User: The target is an RNA methyltransferase from Actinomycetota, or possibly one domain of it: MAYDEDLAHRVRELLSGEQGVEEKPMFGGLAFLVDGNMAVVVSGQGGLMVRVRPEETAKLLSREHVAPMVMRGRQMRGWLRVSSAGLETKRQLRPWVSRGMDYARSLPPKERGYASRRGRRSS

The starting minibinder has 93 residues: DKKSIEKGIKELDKDGVKKSDVKNLIDDLLEGVEDSVPEIEFGIVYIFDQAKDAKLAAEVLIDIIKYAKKETGIKSELFDELIDLVKDIAKND

Predicted complex (target, then binder):
């Protein structure tokens, strides 16, 4: 398995009834997008990656179970990692999912390419 | 050009990078680079993490960014900044 399927299930249930939500396997995890913008990603390395406003990162990093999203020694701009220990209950998980969703909804909507607009299939 | 991009996708696939991950990055670049910077940076670094040949990954990624800049016609310094990011990652291995 590439990602925590139980966590993915729990995120999916929290987002049931939300409009514009799409799930997409991306970059080794399961991304939840709203109106084409990535909101949260259930990580293949465990835990939840949450998209946040970059200027809020320092404040949020002070919270328990929150770490910088680091890959190849680089902190990923606009992403935080929340460890599984901070996501064990619905009460713990819901605020992080909501934060990612709220930020992603604040962005201009995108049309992710189901049939790729740059290389539209002519058949 | 598009043929060069498709060749690069195939070469990276042989080097351990799923075609779908490269195509997702291209979609992010084409959808509006200024609103997708976190997604694009994530994808770039992830592709380097998966690739066995960092020089190959850098060459393909630079071609992709240049292609997206030309295809969208968007005049933004972010494309040049993303190319610099790719070069910096490849240099530091």
């Amino acid at each position: 398995m590439a990602y925590d399927e139980d966590l993915a299930h729990r995120v999916r249930e929290l987002l049931s009834g939300e409009q514009g939500v799409e799930e997409k396997p991306m970059f080794g995890g399961l991304a939840f997008l709203v109106d084409g913008n990535m909101a949260v990603v259930v990580s293949g390395q465990g835990g939840l990656m949450v998209r946040v406003r970059p200027e809020e990162t320092a404040k949020l990093l002070s919270r328990e179970h929150v770490a910088p999203m680091v890959m190849r020694g680089r902190q990923m701009r606009g992403w935080l990692r929340v460890s599984s220990a901070g996501l064990e209950t619905k009460r713990q998980l819901r605020p992080w999912v909501s934060r990612g969703m709220d930020y992603a909804r604040s962005l201009p909507p995108k049309e992710r390419g189901y049939a790729s607009r740059r290389g539209r299939r002519s058949s | 050009d598009k043929k060069s991009i498709e060749k690069g996708i195939k070469e990276l696939d042989k080097d351990g990078v799923k075609k779908s991950d490269v195509k997702n990055l291209i979609d992010d670049l084409l959808e509006g680079v200024e609103d997708s910077v976190p997604e694009i940076e994530f994808g770039i670094v992830y592709i380097f993490d998966q690739a066995k040949d960092a020089k190959l990954a850098a060459e393909v990624l630079i071609d992709i960014i240049k292609y997206a800049k030309k295809e969208t016609g968007i005049k933004s310094e972010l494309f040049d900044e993303l190319i610099d990011l790719v070069k910096d990652i490849a240099k530091n291995d």

Where do they meet?

Expert: Binder helix 3 lies against a nonpolar target patch formed by F27, W79 and several methionines. Helix 2 runs past target M26, F27 and K110, while helix 5 reaches target R74. All structures and outcomes here are computed, not measured, so real binding may differ.

User: Binder G43, in helix 3, only grazes target F27. G43→L: keep or toss, binding-wise?

Expert: Either; predicted binding is about the same. Leucine rests against target F27, but binder D21 stops doing so, which may cancel any gain. The starting design remains the running best.

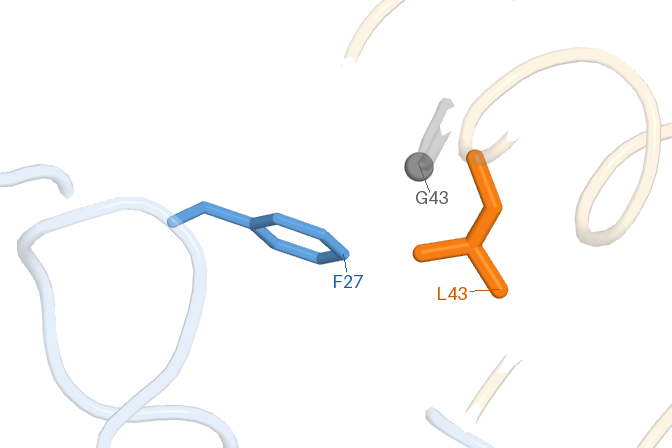
G43→L beside target F27, with the old side chain gray, the new one orange and target residues blue. In every panel, a dashed line is a polar contact in that particular model; the text goes by what most predictions agree on, which may be fewer bonds.

User: Binder V45, in helix 3, touches target M71, R72, R74 and M76. Judge the V45→N variant: does binding drop?

Expert: No, it is predicted to climb, and N45 enters the running best. Asparagine keeps both methionine contacts. Binder D49 gains a salt bridge to target R72, binder I89 also reaches that arginine, and binder F42 meets target M38. The benefit may come from these neighbours settling better.

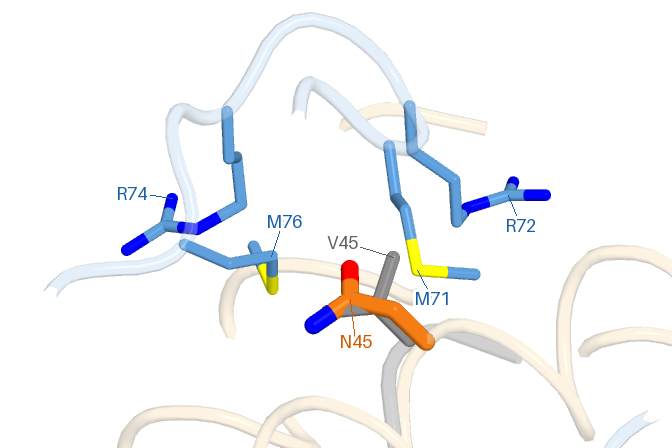
V45→N among target M71, R72, R74 and M76.

User: Binder Q50, in helix 3, has no steady target partner, and the terminal D93 forms a salt bridge with target R72. Is the Q50→K plus D93→Q variant worse at binding than the running best?

Expert: Yes, far worse in the prediction, with no reliable placement on the target. Both replacements make the binder more positive, which may suit this arginine-rich site poorly.

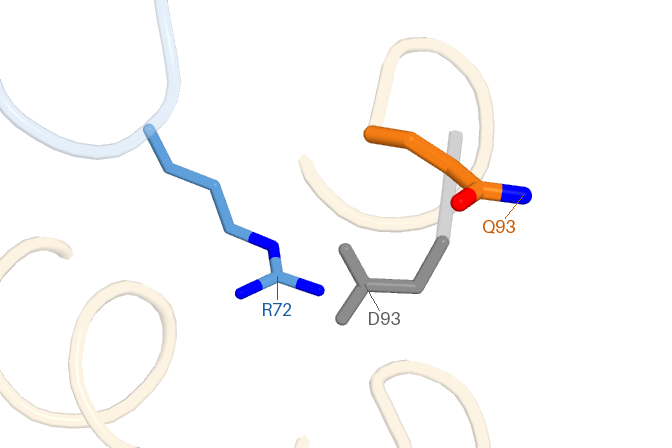
D93→Q beside target R72.

User: Binder E31, in helix 2, touches target K110, hydrogen-bonds to the E111 backbone and pairs with R117. Predict the consequence of E31→N, together with D93→Q, for target engagement.

Expert: Probably weaker engagement. Binder N31 only brushes target K110 and E111, while binder Q93 holds target R72 by a hydrogen bond. Binder N24 and I89 also lose contacts. Giving up the salt bridges may matter, but neither replacement is tested alone.

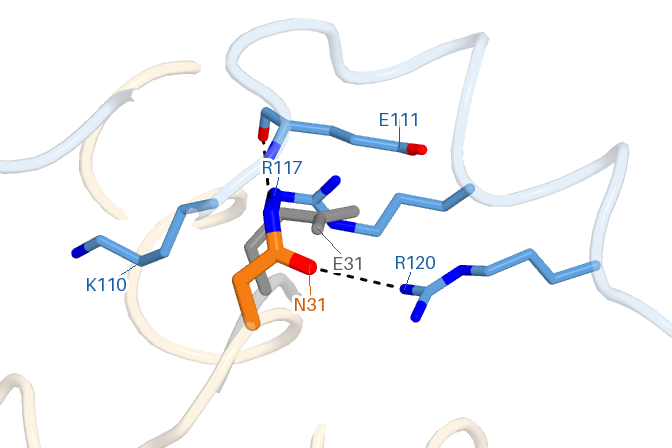
E31→N near target K110, E111, R117 and R120.

User: Binder D21, in helix 2, lies against target F27 and hydrogen-bonds to its backbone. D21→Y: keep or toss?

Expert: Toss; predicted binding worsens sharply, and no dependable complex emerges. A bulky ring probably cannot reproduce the backbone bond made by the short aspartate.

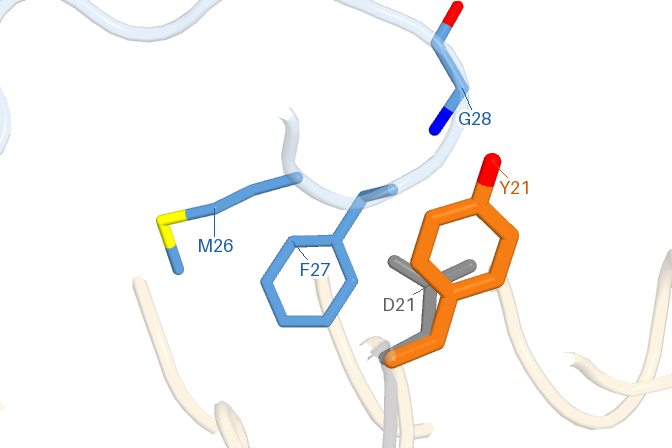
D21→Y laid onto the earlier design's pose, near target M26, F27 and G28.

User: Binder E31 and D93 pair with target R117 and R72, respectively. Judge the E31→W plus D93→T variant: does binding drop?

Expert: Yes, it is expected to drop steeply, leaving the binder's position uncertain. Losing both acids or adding a large indole could be responsible.

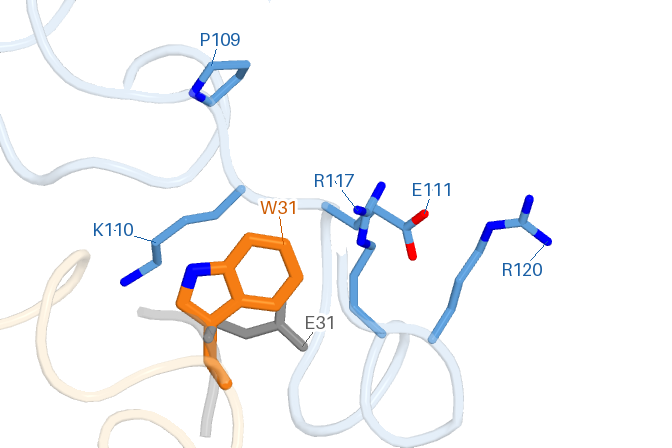
E31→W near target K110, E111 and R117.

User: Binder G43 still just skims target F27. With N45 now in the binder, is the G43→L variant worse than the running best?

Expert: Yes, modelled binding is far worse, without a convincing pose. The same replacement is neutral alongside binder V45, so room for leucine seems to depend on the surrounding sequence. The contacts do not show why.

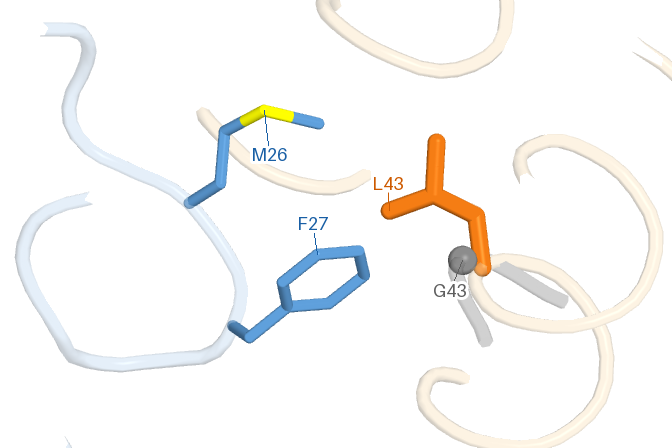
G43→L beside target M26 and F27.

User: Binder Y46, in helix 3, contacts target F27, G28 and M71 and hydrogen-bonds to the G28 backbone. Predict the consequence of Y46→M.

Expert: Probably weaker engagement, with no trustworthy picture of the new contacts. Methionine is nonpolar but lacks the flat ring and hydroxyl that seem to fit this target loop.

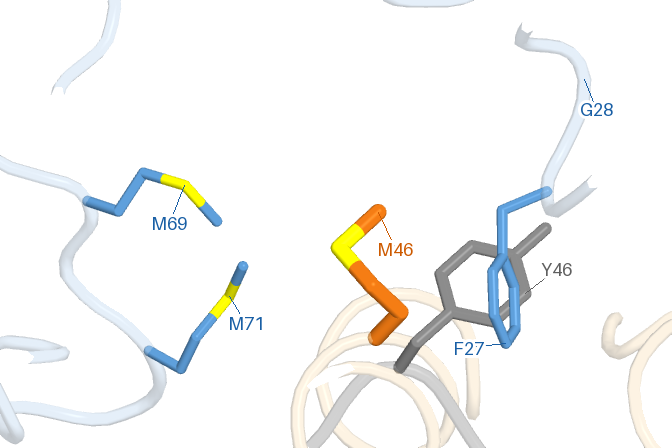
Y46→M among target F27, G28, M69 and M71.

User: Binder N45 sits against target M71 and M76. N45→D: keep or toss?

Expert: Toss; computed binding is much worse, and the docking is unresolved. The shape hardly changes, so the likely cost is placing a charge against methionines, which cannot make up for the water it sheds.

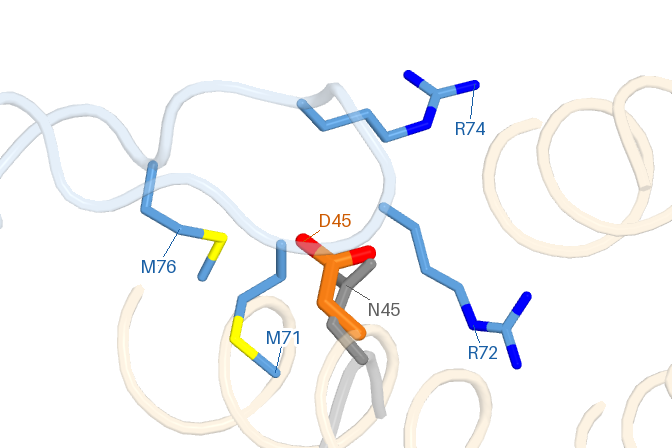
N45→D among target M71, R72, R74 and M76.

User: Binder S36, in the loop before helix 3, hydrogen-bonds to target K110. Judge the S36→Q variant: does binding drop?

Expert: Yes, predicted binding drops. Glutamine keeps that bond and leans on the lysine, but binder E31 lets go of target E111, and binder P38 loses its backbone bond to target W79. The longer side chain may displace its neighbours.

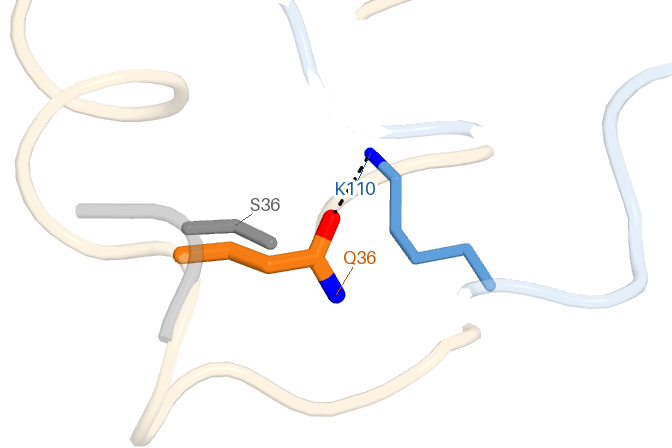
S36→Q beside target K110.

User: Binder D49, in helix 3, lies along target R72 and forms a salt bridge with it. Is the D49→A variant worse than the running best?

Expert: Yes, it is predicted to be much worse, with no clear binding arrangement. Alanine presumably has neither the charge nor the reach to hold the arginine.

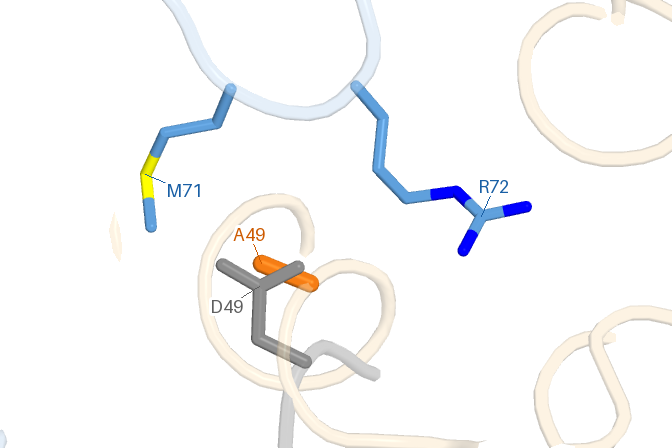
D49→A beside target M71 and R72.

User: In helix 2, binder D21 bonds to the target F27 backbone, while binder N24 bonds to target K24 and touches M26 and F27. Predict the consequence of D21→M with N24→I.

Expert: Probably far weaker engagement; the binder cannot be placed reliably. Both new side chains are nonpolar, so lost hydrogen bonds are a plausible cause, though their separate effects are unknown.

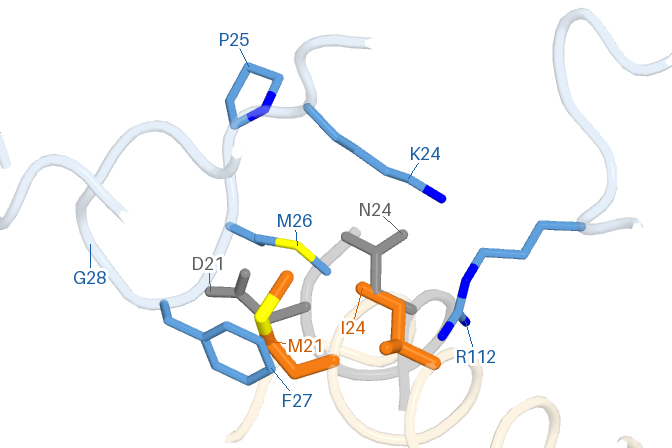
D21→M and N24→I near target K24, M26 and F27.

User: Binder D27, in helix 2, touches target R112 and bonds to the backbone of G113 and Y114. Binder D49 pairs with target R72. D27→W with D49→Y: keep or toss?

Expert: Toss; expected binding falls a long way, and no pose is credible. Large aromatics probably substitute poorly for small acids beside these arginines, but either replacement could dominate.

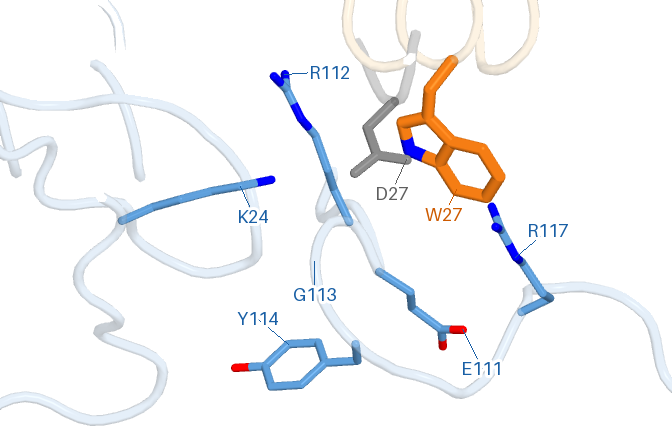
D27→W near target R112, G113 and Y114.

User: Binder D28, in helix 2, forms salt bridges with target K110 and R112. Judge the D28→I variant: does binding drop?

Expert: No, predicted binding climbs substantially, and I28 joins N45 in the running best. Isoleucine and binder L25 both now press against target F27, although binder F42 loses target M38. Burying the phenylalanine ring probably repays more than the salt bridges, which compete with water.

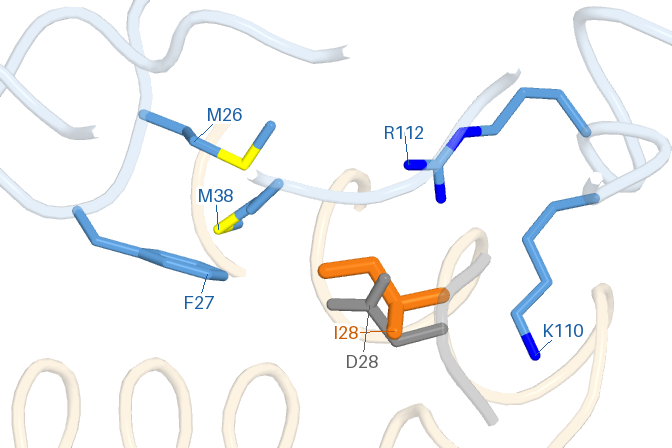
D28→I near target F27, K110 and R112.

User: Binder D49 now touches target R72 without a salt bridge. Is the D49→W variant worse than the running best?

Expert: Yes, far worse as modelled. Tryptophan spreads over target Q45, M71 and R72, and binder F42 regains target M38, while binder E31 loses target E111. Since alanine also fares badly here, the negative charge seems more valuable than added surface.

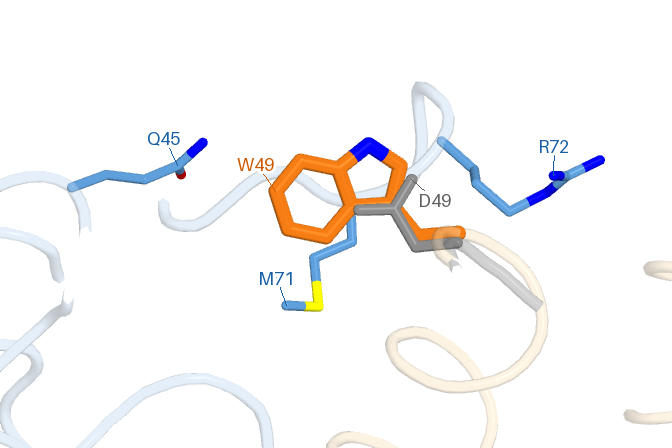
D49→W beside target Q45, M71 and R72.

User: Binder E31 now touches target E111, pairs with R112 and bonds to the G113 backbone. Binder P38, in helix 3, bonds through its backbone to target W79. Predict the consequence of E31→S with P38→H.

Expert: Probably stronger engagement, so both enter the running best. Serine touches target K110, while histidine keeps the backbone bond and adds target P54, R77 and G78. Binder F42 recovers target M38, and binder N24 leaves target F27. Histidine's wider footprint may help, but the credit cannot be divided.

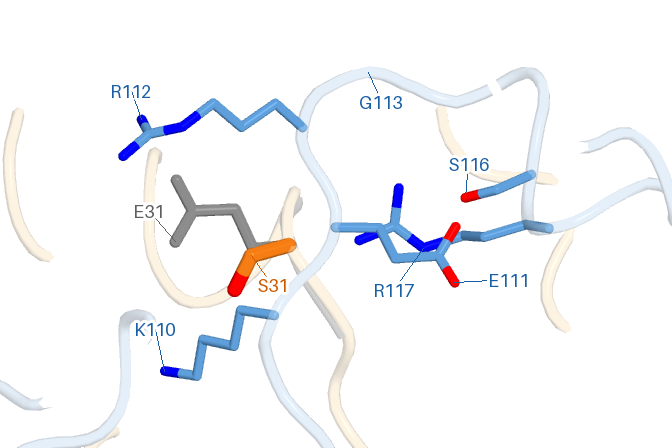
E31→S near target K110, E111, R112 and G113.

User: Binder F42, in helix 3, nestles among target F27, M38, M49, M69, M71 and W79. F42→I: keep or toss?

Expert: Toss; predicted binding worsens greatly. Isoleucine reaches only target M69, M71 and W79. Binder H38 also loses target R77 and G78, and binder D35 loses its backbone bond to target R51. The shorter, branched side chain probably underfills the pocket.

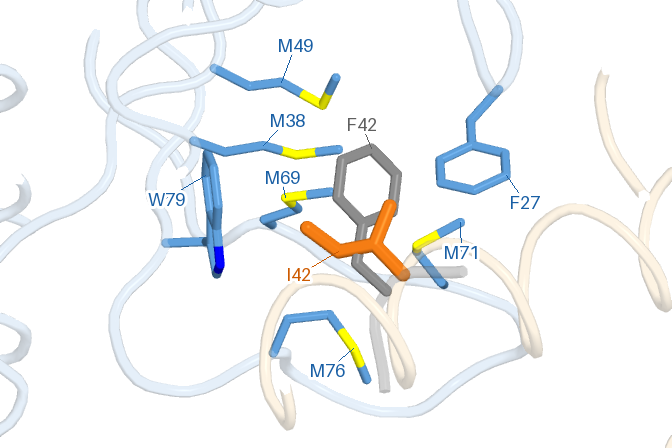
F42→I among target F27, M38, M49, M69, M71 and W79.

User: Binder D21 still bonds to the target F27 backbone, and binder I74, in a loop, touches target R117. Judge the D21→H plus I74→Y variant: does binding drop?

Expert: Yes, computed binding drops heavily, with no well-defined complex. That fits the other variants lacking binder D21, although the tyrosine may contribute.

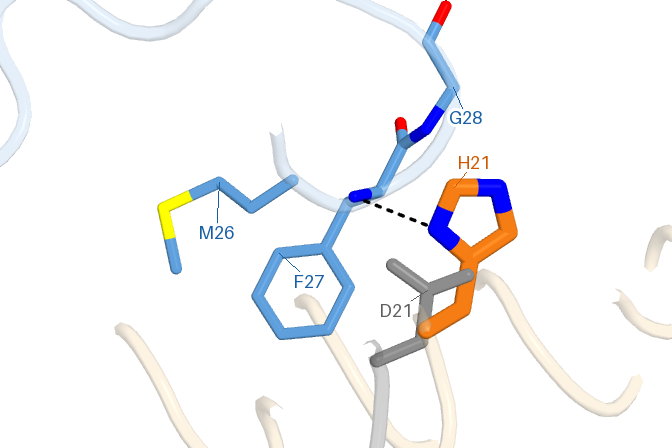
D21→H near target M26, F27 and G28.

User: Binder F42 still occupies the target's methionine-lined pocket. Is the F42→L variant worse than the running best?

Expert: Yes, it is predicted to be worse. Leucine retains target F27, M49 and W79 but misses M38, M69 and M71. As with isoleucine, being nonpolar seems insufficient without the ring's breadth.

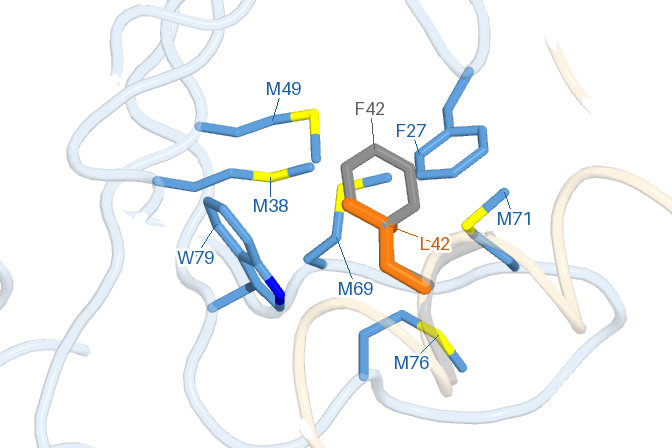
F42→L among target F27, M38, M49, M69, M71 and W79.

User: Which design is best overall?

Expert: The one carrying D28→I, E31→S, P38→H and V45→N. Its interface is modelled with confidence, and it is predicted to bind far better than the start: DKKSIEKGIKELDKDGVKKSDVKNLIDILLSGVEDSVHEIEFGINYIFDQAKDAKLAAEVLIDIIKYAKKETGIKSELFDELIDLVKDIAKND

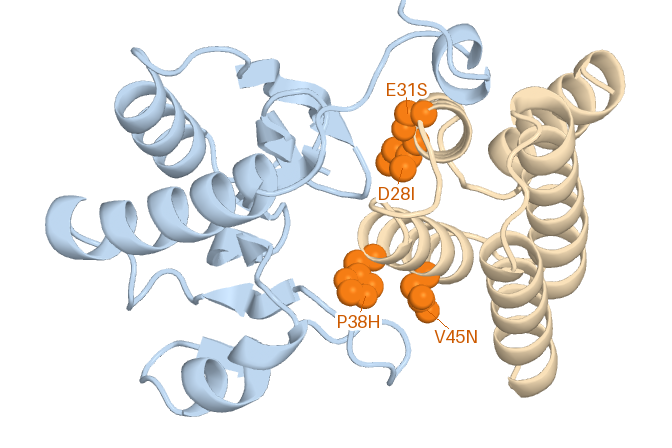
The final complex, with the target pale blue, the binder pale orange and side chains that differ from the start as orange spheres.

User: What does this target want from a binder?

Expert: The predictions favor a nonpolar centre, with an aromatic binder F42 in the methionine-lined pocket and binder L25, I28 and Y46 around target F27. At binder position 45, neutral asparagine is preferred to valine and especially to aspartate.

Around that centre, they favor short polar side chains: binder D21 at the target F27 backbone, binder S36 at target K110, and an acidic binder D49 beside target R72. Binder S31 and H38 are supported as a pair.

They argue against shrinking the binder's aromatics at 42 and 46, removing its acids at 21 and 49, lengthening S36, or placing leucine at 43 alongside N45.